Mutating a minibinder against a PPOX class F420-dependent oxidoreductase

Target, an oxidoreductase sequence from Chloroflexota: MAKQSLVERIPESHRYLLADETQAFAWVAAVMPGGGPQLTAVWFNTDGEHILFGTSTGAAKYRYFKANDRVAVSIPDPRDPYKYIQLRGRVELTEEGAVEHTHALSRKYTGQDFNIAPGSVRVMYKVKPQRITLWPPGS

Starting minibinder, 75 residues: MADDDDAPSIYDDDDDDNDPFYAAADQAVRFVRASMRPVLRQNGDSESGPSIVVKALRLAEQRYSDLGGIRFTFD

This is the structural model for those sequences.
């Protein structure tokens, strides 16, 4: 039997949080040296299986995720912090397709391609969920 | 505060991973969530959703930056 995708696991009540029109932010936690979390809000989208976001290789999050691939993500409704999807899992880093993905994120949130700084190297992060929670209970 | 402190999982496909990072990450998220309430009260419906999140993260950084091992930043 085929595994359920990320989107199929999310009940109808919460799927809109992943939709481009909602423009929710992903609150992404990375493990810092010392073990504590660095929490940032990032643009994200999904390919149906992963939560996807990006940075340059100059970002602190790049160094943290290279050292420790544990990740936690919260995606709350931008106007209701008590309606959310949260997940834990592992992150895979790739430069493959990262420029196109950066532009796709920019189009989702601003309507325009991203202005990638000269000399910047883009990285796409693919969050593979291992545990999903949500609130309120889905319907 | 809503009664979501121990929201049950709807999917759990990881090994028994009890790394304390996850509890700390949950706490960091709760700080930002708590910071959204005053931002929403002060701004009502006139503010966009993305702007509320930015303001909440800024407020959480101001209030909770000293809580050892937790850092709030923007990319």
């Amino acid at each position: 039997m085929a595994k359920q995708s990320l989107v199929e696991r999310i009940p109808e009540s919460h799927r809109y949080l992943l939709a481009d029109e909602t423009q929710a932010f992903a609150w992404v936690a990375a493990v810092m040296p010392g073990g504590g979390p660095q929490l940032t809000a990032v643009w994200f989208n999904t390919d149906g299986e992963h939560i996807l976001f990006g940075t340059s290789t100059g970002a602190a999050k790049y160094r943290y995720f290279k050292a420790n691939d544990r990740v936690a993500v919260s995606i709350p409704d931008p106007r209701d912090p008590y309606k959310y999807i949260q997940l834990r899992g592992r992150v895979e880093l790739t430069e493959e397709g990262a420029v196109e993905h950066t532009h796709a994120l920019s189009r989702k949130y601003t309507g325009q391609d991203f202005n990638i700084a000269p000399g910047s190297v883009r990285v796409m992060y693919k969050v593979k969920p291992q545990r999903i929670t949500l609130w309120p209970p889905g319907s | 505060m809503a009664d979501d402190d121990d929201a049950p999982s709807i999917y759990d496909d990881d090994d028994d991973d009890n790394d304390p990072f996850y509890a700390a990450a949950d706490q960091a998220v709760r700080f930002v969530r708590a910071s959204m309430r005053p931002v929403l009260r002060q701004n009502g419906d006139s503010e966009s959703g993305p702007s509320i999140v930015v303001k909440a993260l800024r407020l959480a950084e101001q209030r909770y930056s000293d809580l050892g091992g937790i850092r709030f930043t923007f990319d």

The site lay across the target's strands, where Trp27, Pro37, Leu39 and Ala72 offered a nonpolar surface, flanked by Arg70, Arg88 and a loop carrying Arg79 and Pro81. The binder covered it with two helices, a short strand and an acidic N-terminal stretch. All structures and binding changes here were predicted by computer, and none was observed in an experiment. Mutations always refer to the binder, and the starting sequence served as the first lead.

The first design carried Ala2Pro + Pro8Ala + Leu57Ile + Gly69Asn. Leu57 had rested against target Ala41, while the other residues only grazed the surface. It ranked better and became the current lead. Pro2 met target Tyr82 and Trp135, and Ala8 formed a backbone hydrogen bond with target Leu134, whereas Ile57 and Asn69 made only light contact. Replacing a proline frees a backbone NH, which may have helped, but no mutation was tested separately.

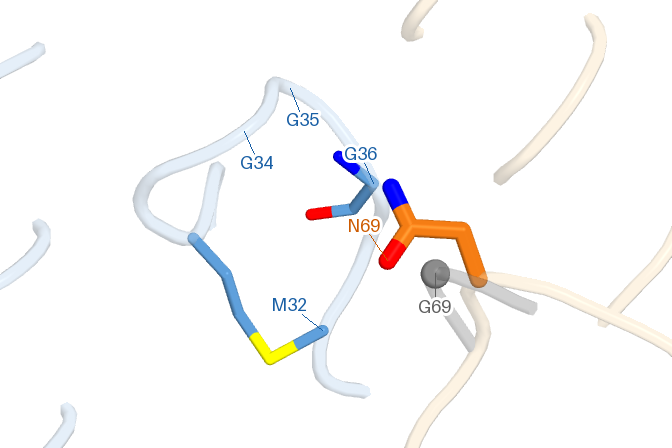
Gly69Asn near target Met32, Gly34, Gly35 and Gly36, with the old side chain in gray, the new one in orange and target residues in blue. These views use one predicted model apiece and draw its polar contacts as dashes; only those that persist from model to model count as bonds in the text.

Arg33Lys altered a first-helix residue that hydrogen-bonded to target Gln86 and the Pro81 backbone and lay against Tyr82 and Tyr84. The ranking was essentially unchanged, and the lead was kept. Lysine lost those hydrogen bonds but touched target Trp27, Pro81 and Tyr84, so another long, positive side chain was apparently an adequate substitute.

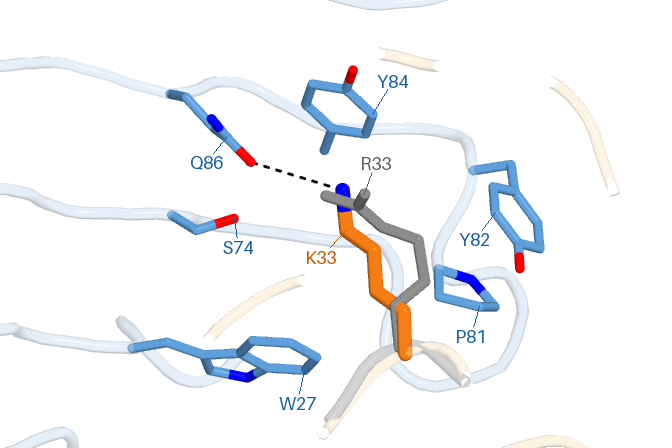
Arg33Lys among target Trp27, Pro81, Tyr82, Tyr84 and Gln86.

Next came Ala7Val + Asp17Ser + Leu40Gln + Pro50Ala. Ala7 had skimmed the target near Tyr84, Asp17 formed a salt bridge with target Arg70, and Leu40 and Pro50 contacted target Arg79 and Phe25, respectively. This design ranked level with the lead and was not adopted. Val7 gained contact with target Tyr84 and Thr133 and Ala50 still met Phe25, but the salt bridge disappeared and Gln40 loosened from Arg79. Gains and losses may have cancelled.

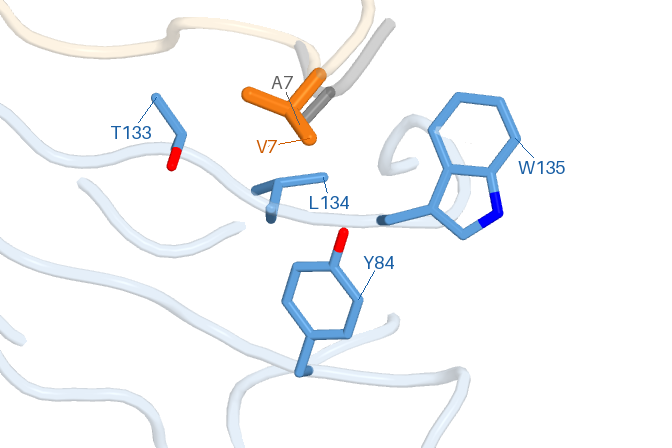
Ala7Val beside target Tyr84, Thr133, Leu134 and Trp135.

Gly49Leu added a side chain in the second helix, where glycine had hardly reached target Pro78 and Arg79. Predicted binding stayed about the same, as did the lead. Leucine settled against target Phe25 and Pro78, a reminder that additional contact need not bring a benefit.

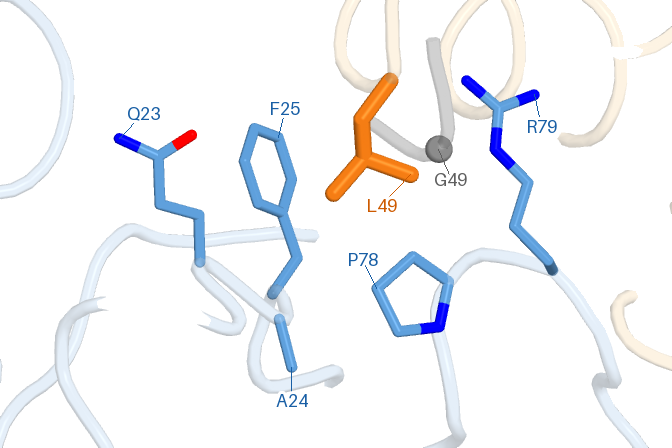
Gly49Leu near target Phe25, Pro78 and Arg79.

In Tyr11Glu + Val29Met + Phe74Pro, Tyr11 had lain along target Arg9, Gln130 and Ile132, Val29 had touched target Trp27, Leu39 and Ser74, and Phe74 had no lasting partner. The combination was predicted to boost binding and became the current lead. Met29 stretched from the first helix across target Leu39, Ala72, Val73, Ser74 and Gln86. Pro74 lay against target Trp43 and made a backbone hydrogen bond to it, while Glu11 lost hold of the target. Methionine's flexible reach and proline's rigidity were both plausible contributors, though their shares could not be separated.

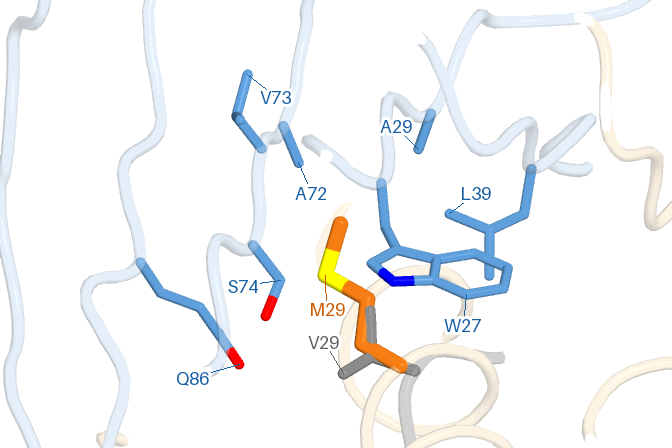
Val29Met facing target Trp27, Leu39, Ala72, Val73, Ser74 and Gln86.

Asp16Leu + Glu47His + Arg71Ile + Asp75Ile replaced four charged residues. Asp16 had brushed target Arg131, Glu47 made a backbone hydrogen bond to target Arg79, Arg71 paired with the backbone of target Leu39 and Ala41, and Asp75 formed a salt bridge with target Arg122. The design ranked far worse. Leu16 found new contacts, but the links to Arg79 and Arg122 from positions 47 and 75 vanished, and Ile71 paired with target Pro37 and Leu39 instead. Lost polar bonds and altered strand pairing may both have mattered.

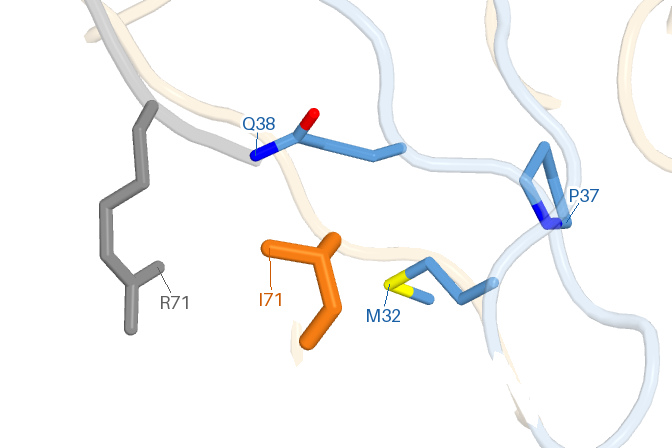
Arg71Ile near target Met32, Pro37 and Gln38, with the old binder overlaid on the new pose.

Another design combined Ala34Arg + Lys55Gln + Ile70Val + Pro74Lys. Pro74 had been seated on target Trp43, Ala34 only approached target Tyr82, Ile70 lightly touched target Trp27 and Leu39, and Lys55 had no regular contact. Binding was predicted to diminish sharply. Arg34 and Gln55 gained nothing, Val70 met target Pro37, and Lys74 let go of Trp43. Binder Arg71 also lost its backbone bond to target Ala41, suggesting that this end of the strand had loosened.

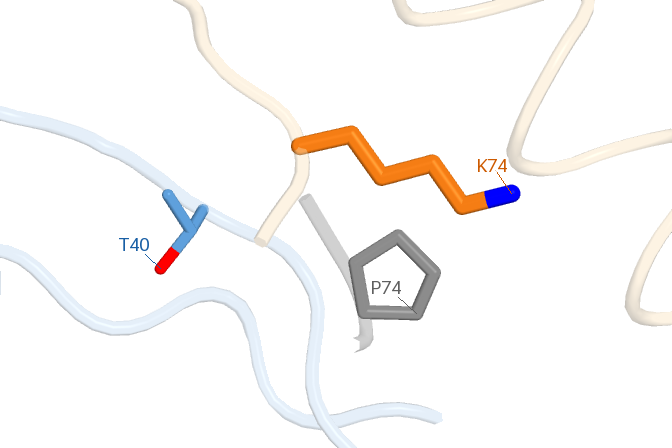
Pro74Lys near target Thr40, with the old binder overlaid on the new pose.

Gly49Pro returned to the second-helix glycine, which in the current lead just grazed target Phe25. It ranked worse. Proline touched target Pro78, but binder Leu40 lost target Pro81 and binder Ile57 lost target Trp27. Since leucine had been tolerated in an earlier lead, proline's backbone constraint was a likelier cause than bulk.

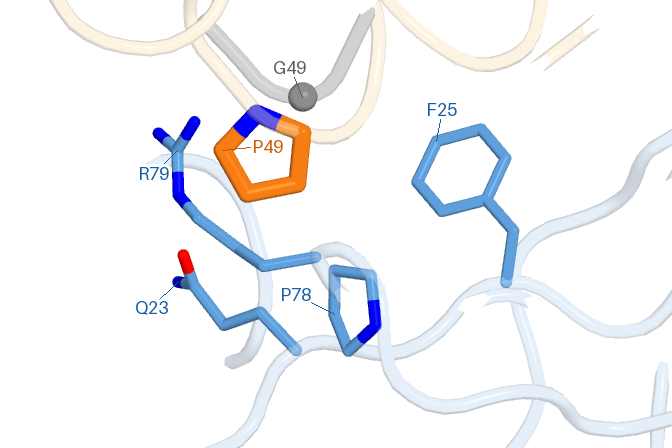
Gly49Pro beside target Phe25, Pro78 and Arg79.

Ala24Phe enlarged a first-helix residue that sat against target Pro37. The mutation was predicted to impair binding. The ring found no partner beyond Pro37, while binder Tyr22 lost target Ala72 and binder Arg33 lost its hydrogen bond to target Ser74. The extra bulk may have nudged the helix out of place.

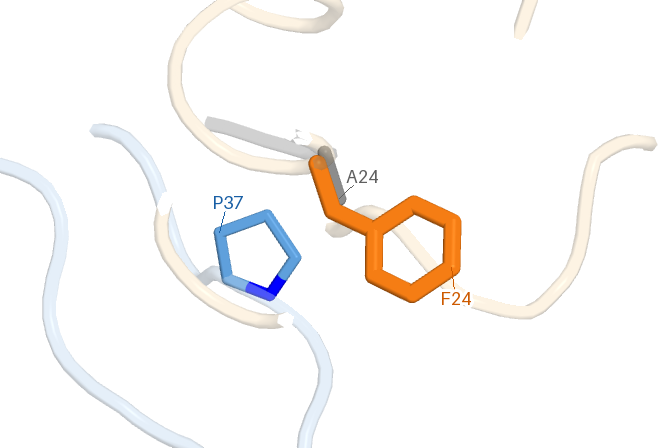
Ala24Phe against target Pro37.

Ile70Ala trimmed the strand residue lying lightly against target Trp27 and Leu39. This design ranked much worse. Alanine scarcely reached target Pro37, and neighboring binder Asn69 lost its contact with target Gln38 and its backbone bond to Leu39. Isoleucine had probably supported the strand, as beta-branched residues often do, despite touching the target so little.

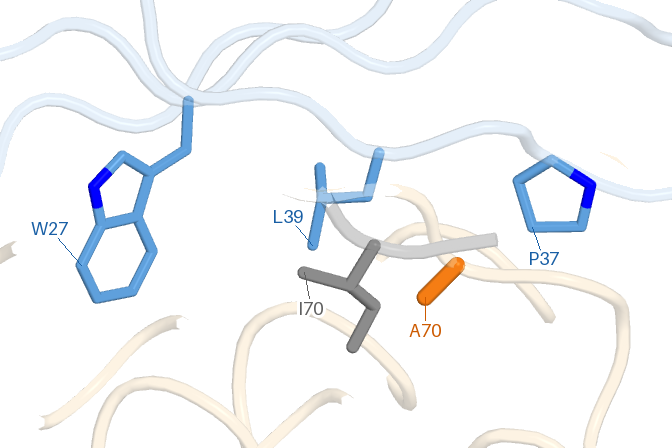
Ile70Ala near target Trp27, Pro37 and Leu39.

Glu47Ile changed the loop between the helices, where the glutamate's backbone hydrogen-bonded to target Arg79. It was predicted to improve binding and became the current lead. Isoleucine kept that bond, so the negative charge was not needed for it. Elsewhere, binder Met36 gained contact with target Pro78, and binder Asp16 with target Arg88. The loop may have settled more favorably, but the residue's own contacts did not explain the gain.

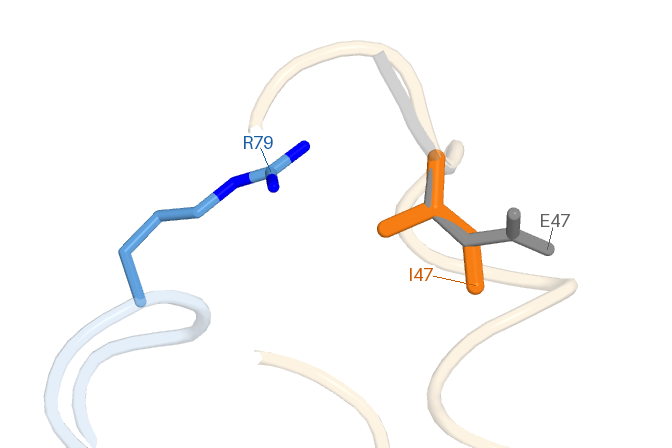
Glu47Ile next to target Arg79.

Val53Ala shortened a second-helix residue nestled against target Phe25 and Trp27. The design ranked worse. Alanine still touched both rings and added a backbone hydrogen bond to Trp27, but the binder shifted, and its Asp16 and Leu40 lost target Arg88 and Pro81, respectively. Valine's volume seemed to hold the helix at a suitable distance.

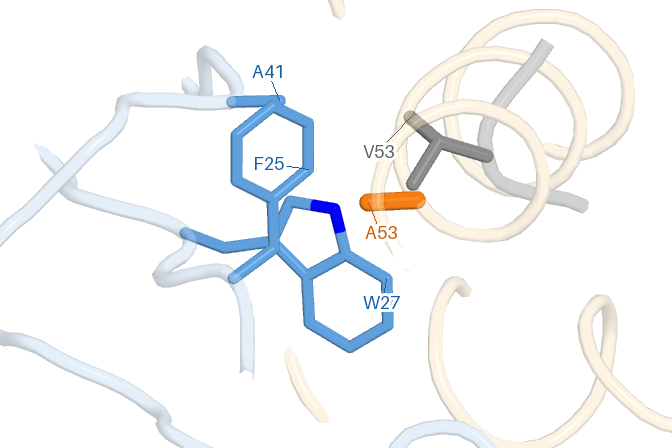
Val53Ala near target Phe25, Trp27 and Ala41.

Tyr22Arg replaced a first-helix ring that lay against target Arg70, Ala72 and Arg88 and hydrogen-bonded to the Gly89 backbone. It ranked far worse. The binder could not be placed reliably, so no new contacts could be read. Exchanging an aromatic ring for a positive charge between two target arginines was a likely cause.

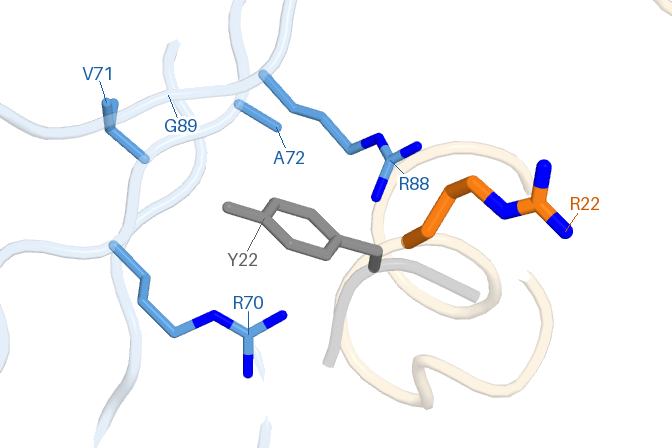
Tyr22Arg with target Arg70, Ala72, Arg88 and Gly89.

Asp17Ile + Phe21Trp + Arg71Trp + Pro74Leu introduced larger or more hydrophobic residues. Asp17 had skirted target Arg88 and Arg131, Phe21 covered target Ala29, Ala30, Val31, Pro37 and Arg70, Arg71 paired with target Leu39 and Ala41, and Pro74 held target Trp43. The set was predicted to impair binding severely. Ile17 gained contacts and Trp21 spread to target Val71 and Ala72, but binder Tyr22 lost Ala72, Trp71 lost the Ala41 bond, and Leu74 left Trp43. As in the design containing Pro74Lys, the strand's end appeared to detach, although no single mutation could be blamed.

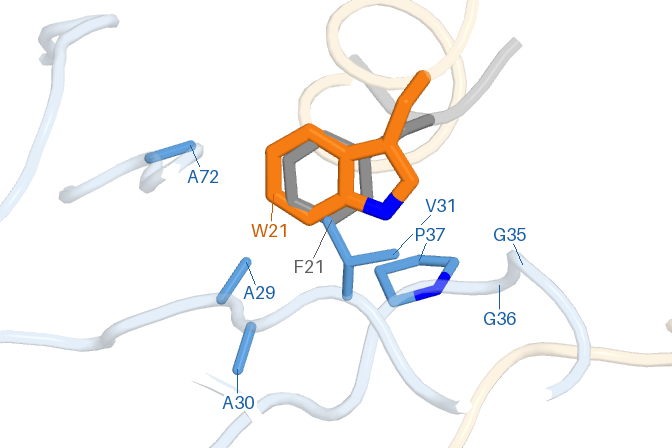
Phe21Trp over target Ala29, Ala30, Val31, Pro37 and Ala72.

With Asp19Glu + Met29Gly + Arg37Glu, the affected contacts were Asp19's salt bridge to target Arg70, Met29's span from target Leu39 to Gln86, and Arg37's contact with target Pro81 and Tyr82. Predicted binding was greatly diminished. Glu19 switched to target Arg88, Glu37 hydrogen-bonded to Tyr82, Gly29 retained almost no contact, and the binder moved. Glycine probably left a cavity and weakened the helix, though the other mutations may have contributed.

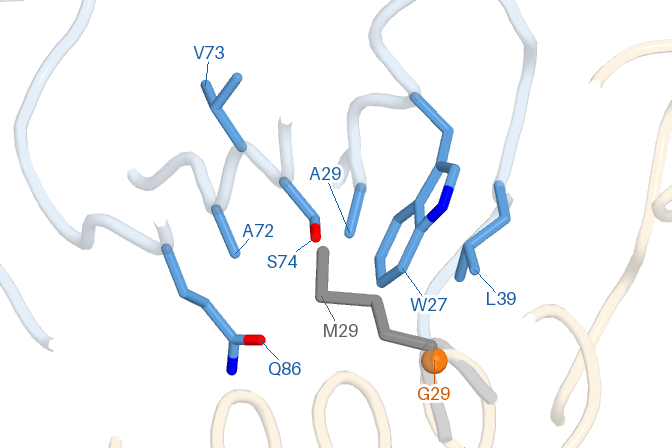
Met29Gly opposite target Trp27, Leu39, Ala72, Ser74 and Gln86.

Pro50Tyr put an aromatic ring where proline met target Phe25 early in the second helix. It ranked worse. Tyrosine reached no further target residue, and some distant contacts faded, including the bond from binder Arg33 to target Ser74. Alanine had been tolerated here within a combination, suggesting that a compact residue suited this spot.

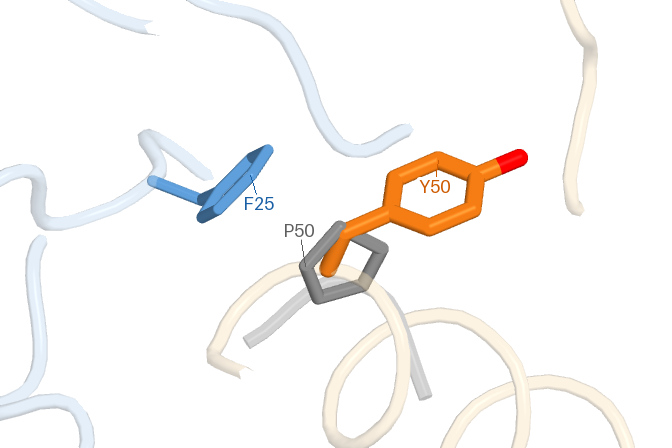
Pro50Tyr beside target Phe25.

Ile70Val was then tested alone, at a strand position now resting on target Leu39. It ranked better and became the current lead. Valine kept that contact, while binder Ala7 and Ala8 lost target Trp135 and Pro137, so the contacts offered no clear explanation. Unlike alanine, valine preserved beta branching, perhaps with an easier fit than isoleucine. Its earlier appearance in a much poorer combination had been no guide to its effect alone.

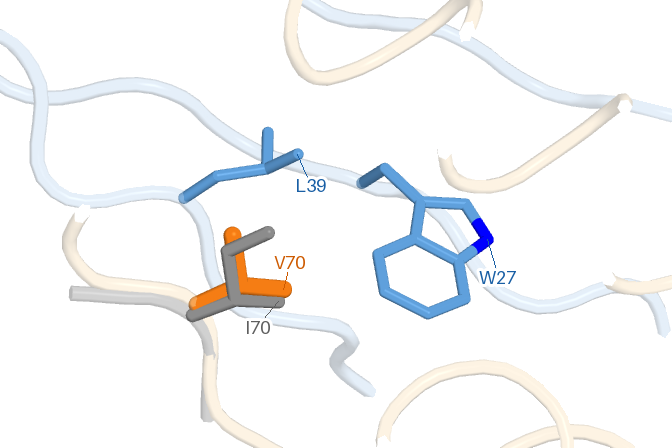
Ile70Val near target Trp27 and Leu39.

Met29Leu + Asp45Ala + Ile47Trp altered the methionine spanning the target's strands and two loop residues whose backbones bonded to target Arg79. The design ranked far worse. Leu29 kept target Leu39, Ser74 and Gln86 but missed Ala72 and Val73. Trp47 met target Pro78, and binder positions 44, 45 and 47 all lost their hydrogen bonds to Arg79. Shorter reach at position 29 and a rearranged loop were both plausible causes.

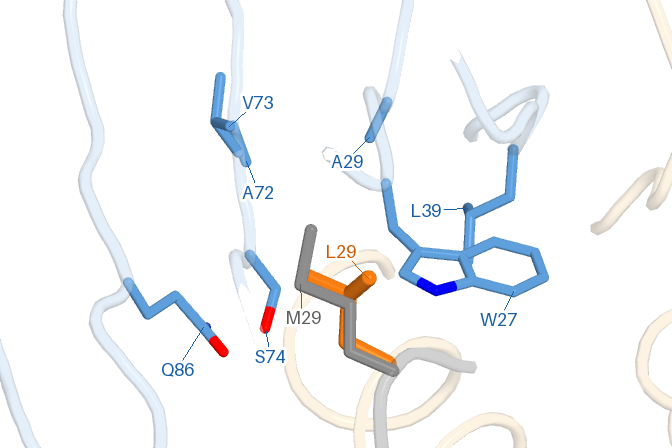
Met29Leu facing target Leu39, Ala72, Val73, Ser74 and Gln86.

The best design overall was the lead obtained with Ile70Val. It carried Ala2Pro + Pro8Ala + Tyr11Glu + Val29Met + Glu47Ile + Leu57Ile + Gly69Asn + Ile70Val + Phe74Pro and ranked far better than the start, with a confidently predicted interface.

Final minibinder: MPDDDDAASIEDDDDDDNDPFYAAADQAMRFVRASMRPVLRQNGDSISGPSIVVKAIRLAEQRYSDLGNVRFTPD

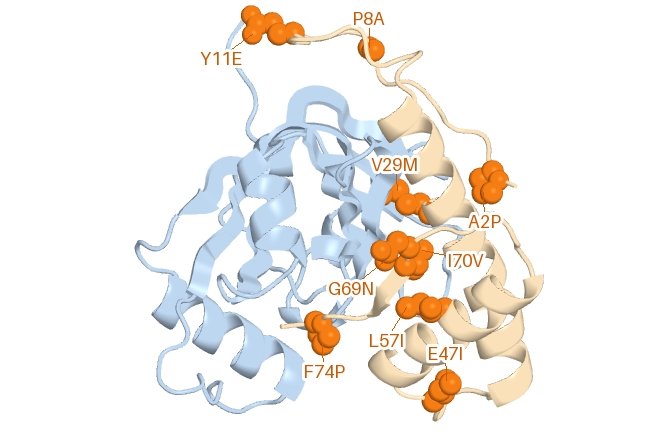
The whole final complex, with the target in pale blue, the binder in pale orange and side chains that differ from the start as orange spheres.

The predictions favored a first helix with aromatic Phe21 over target Ala29 to Val31, Tyr22 between target Ala72 and Arg88, a small residue at 24 against target Pro37, and a long, flexible Met29 reaching across target Leu39 to Ser74. Binder Asp19 and Asp26 complemented target Arg70 and Arg88, and position 33 accepted arginine or lysine. Target Phe25 and Trp27 suited compact nonpolar residues in the second helix, namely Pro50, Val53 and Ile57.

Backbone bonds carried much of the remaining interface. The favored binder loop held target Arg79 through positions 44, 45 and 47, with isoleucine preferred to glutamate at 47. The binder strand paired with target Leu39 and Ala41, with valine preferred at 70 and Pro74 ending on target Trp43. Support for Phe21, Met29 and Pro74 came only from combined mutations and was less certain. The predictions argued against arginine at 22, large rings at 24 or 50, proline at 49, alanine at 53 or 70, and changes that traded the loop's or strand's backbone bonds for more hydrophobic contact.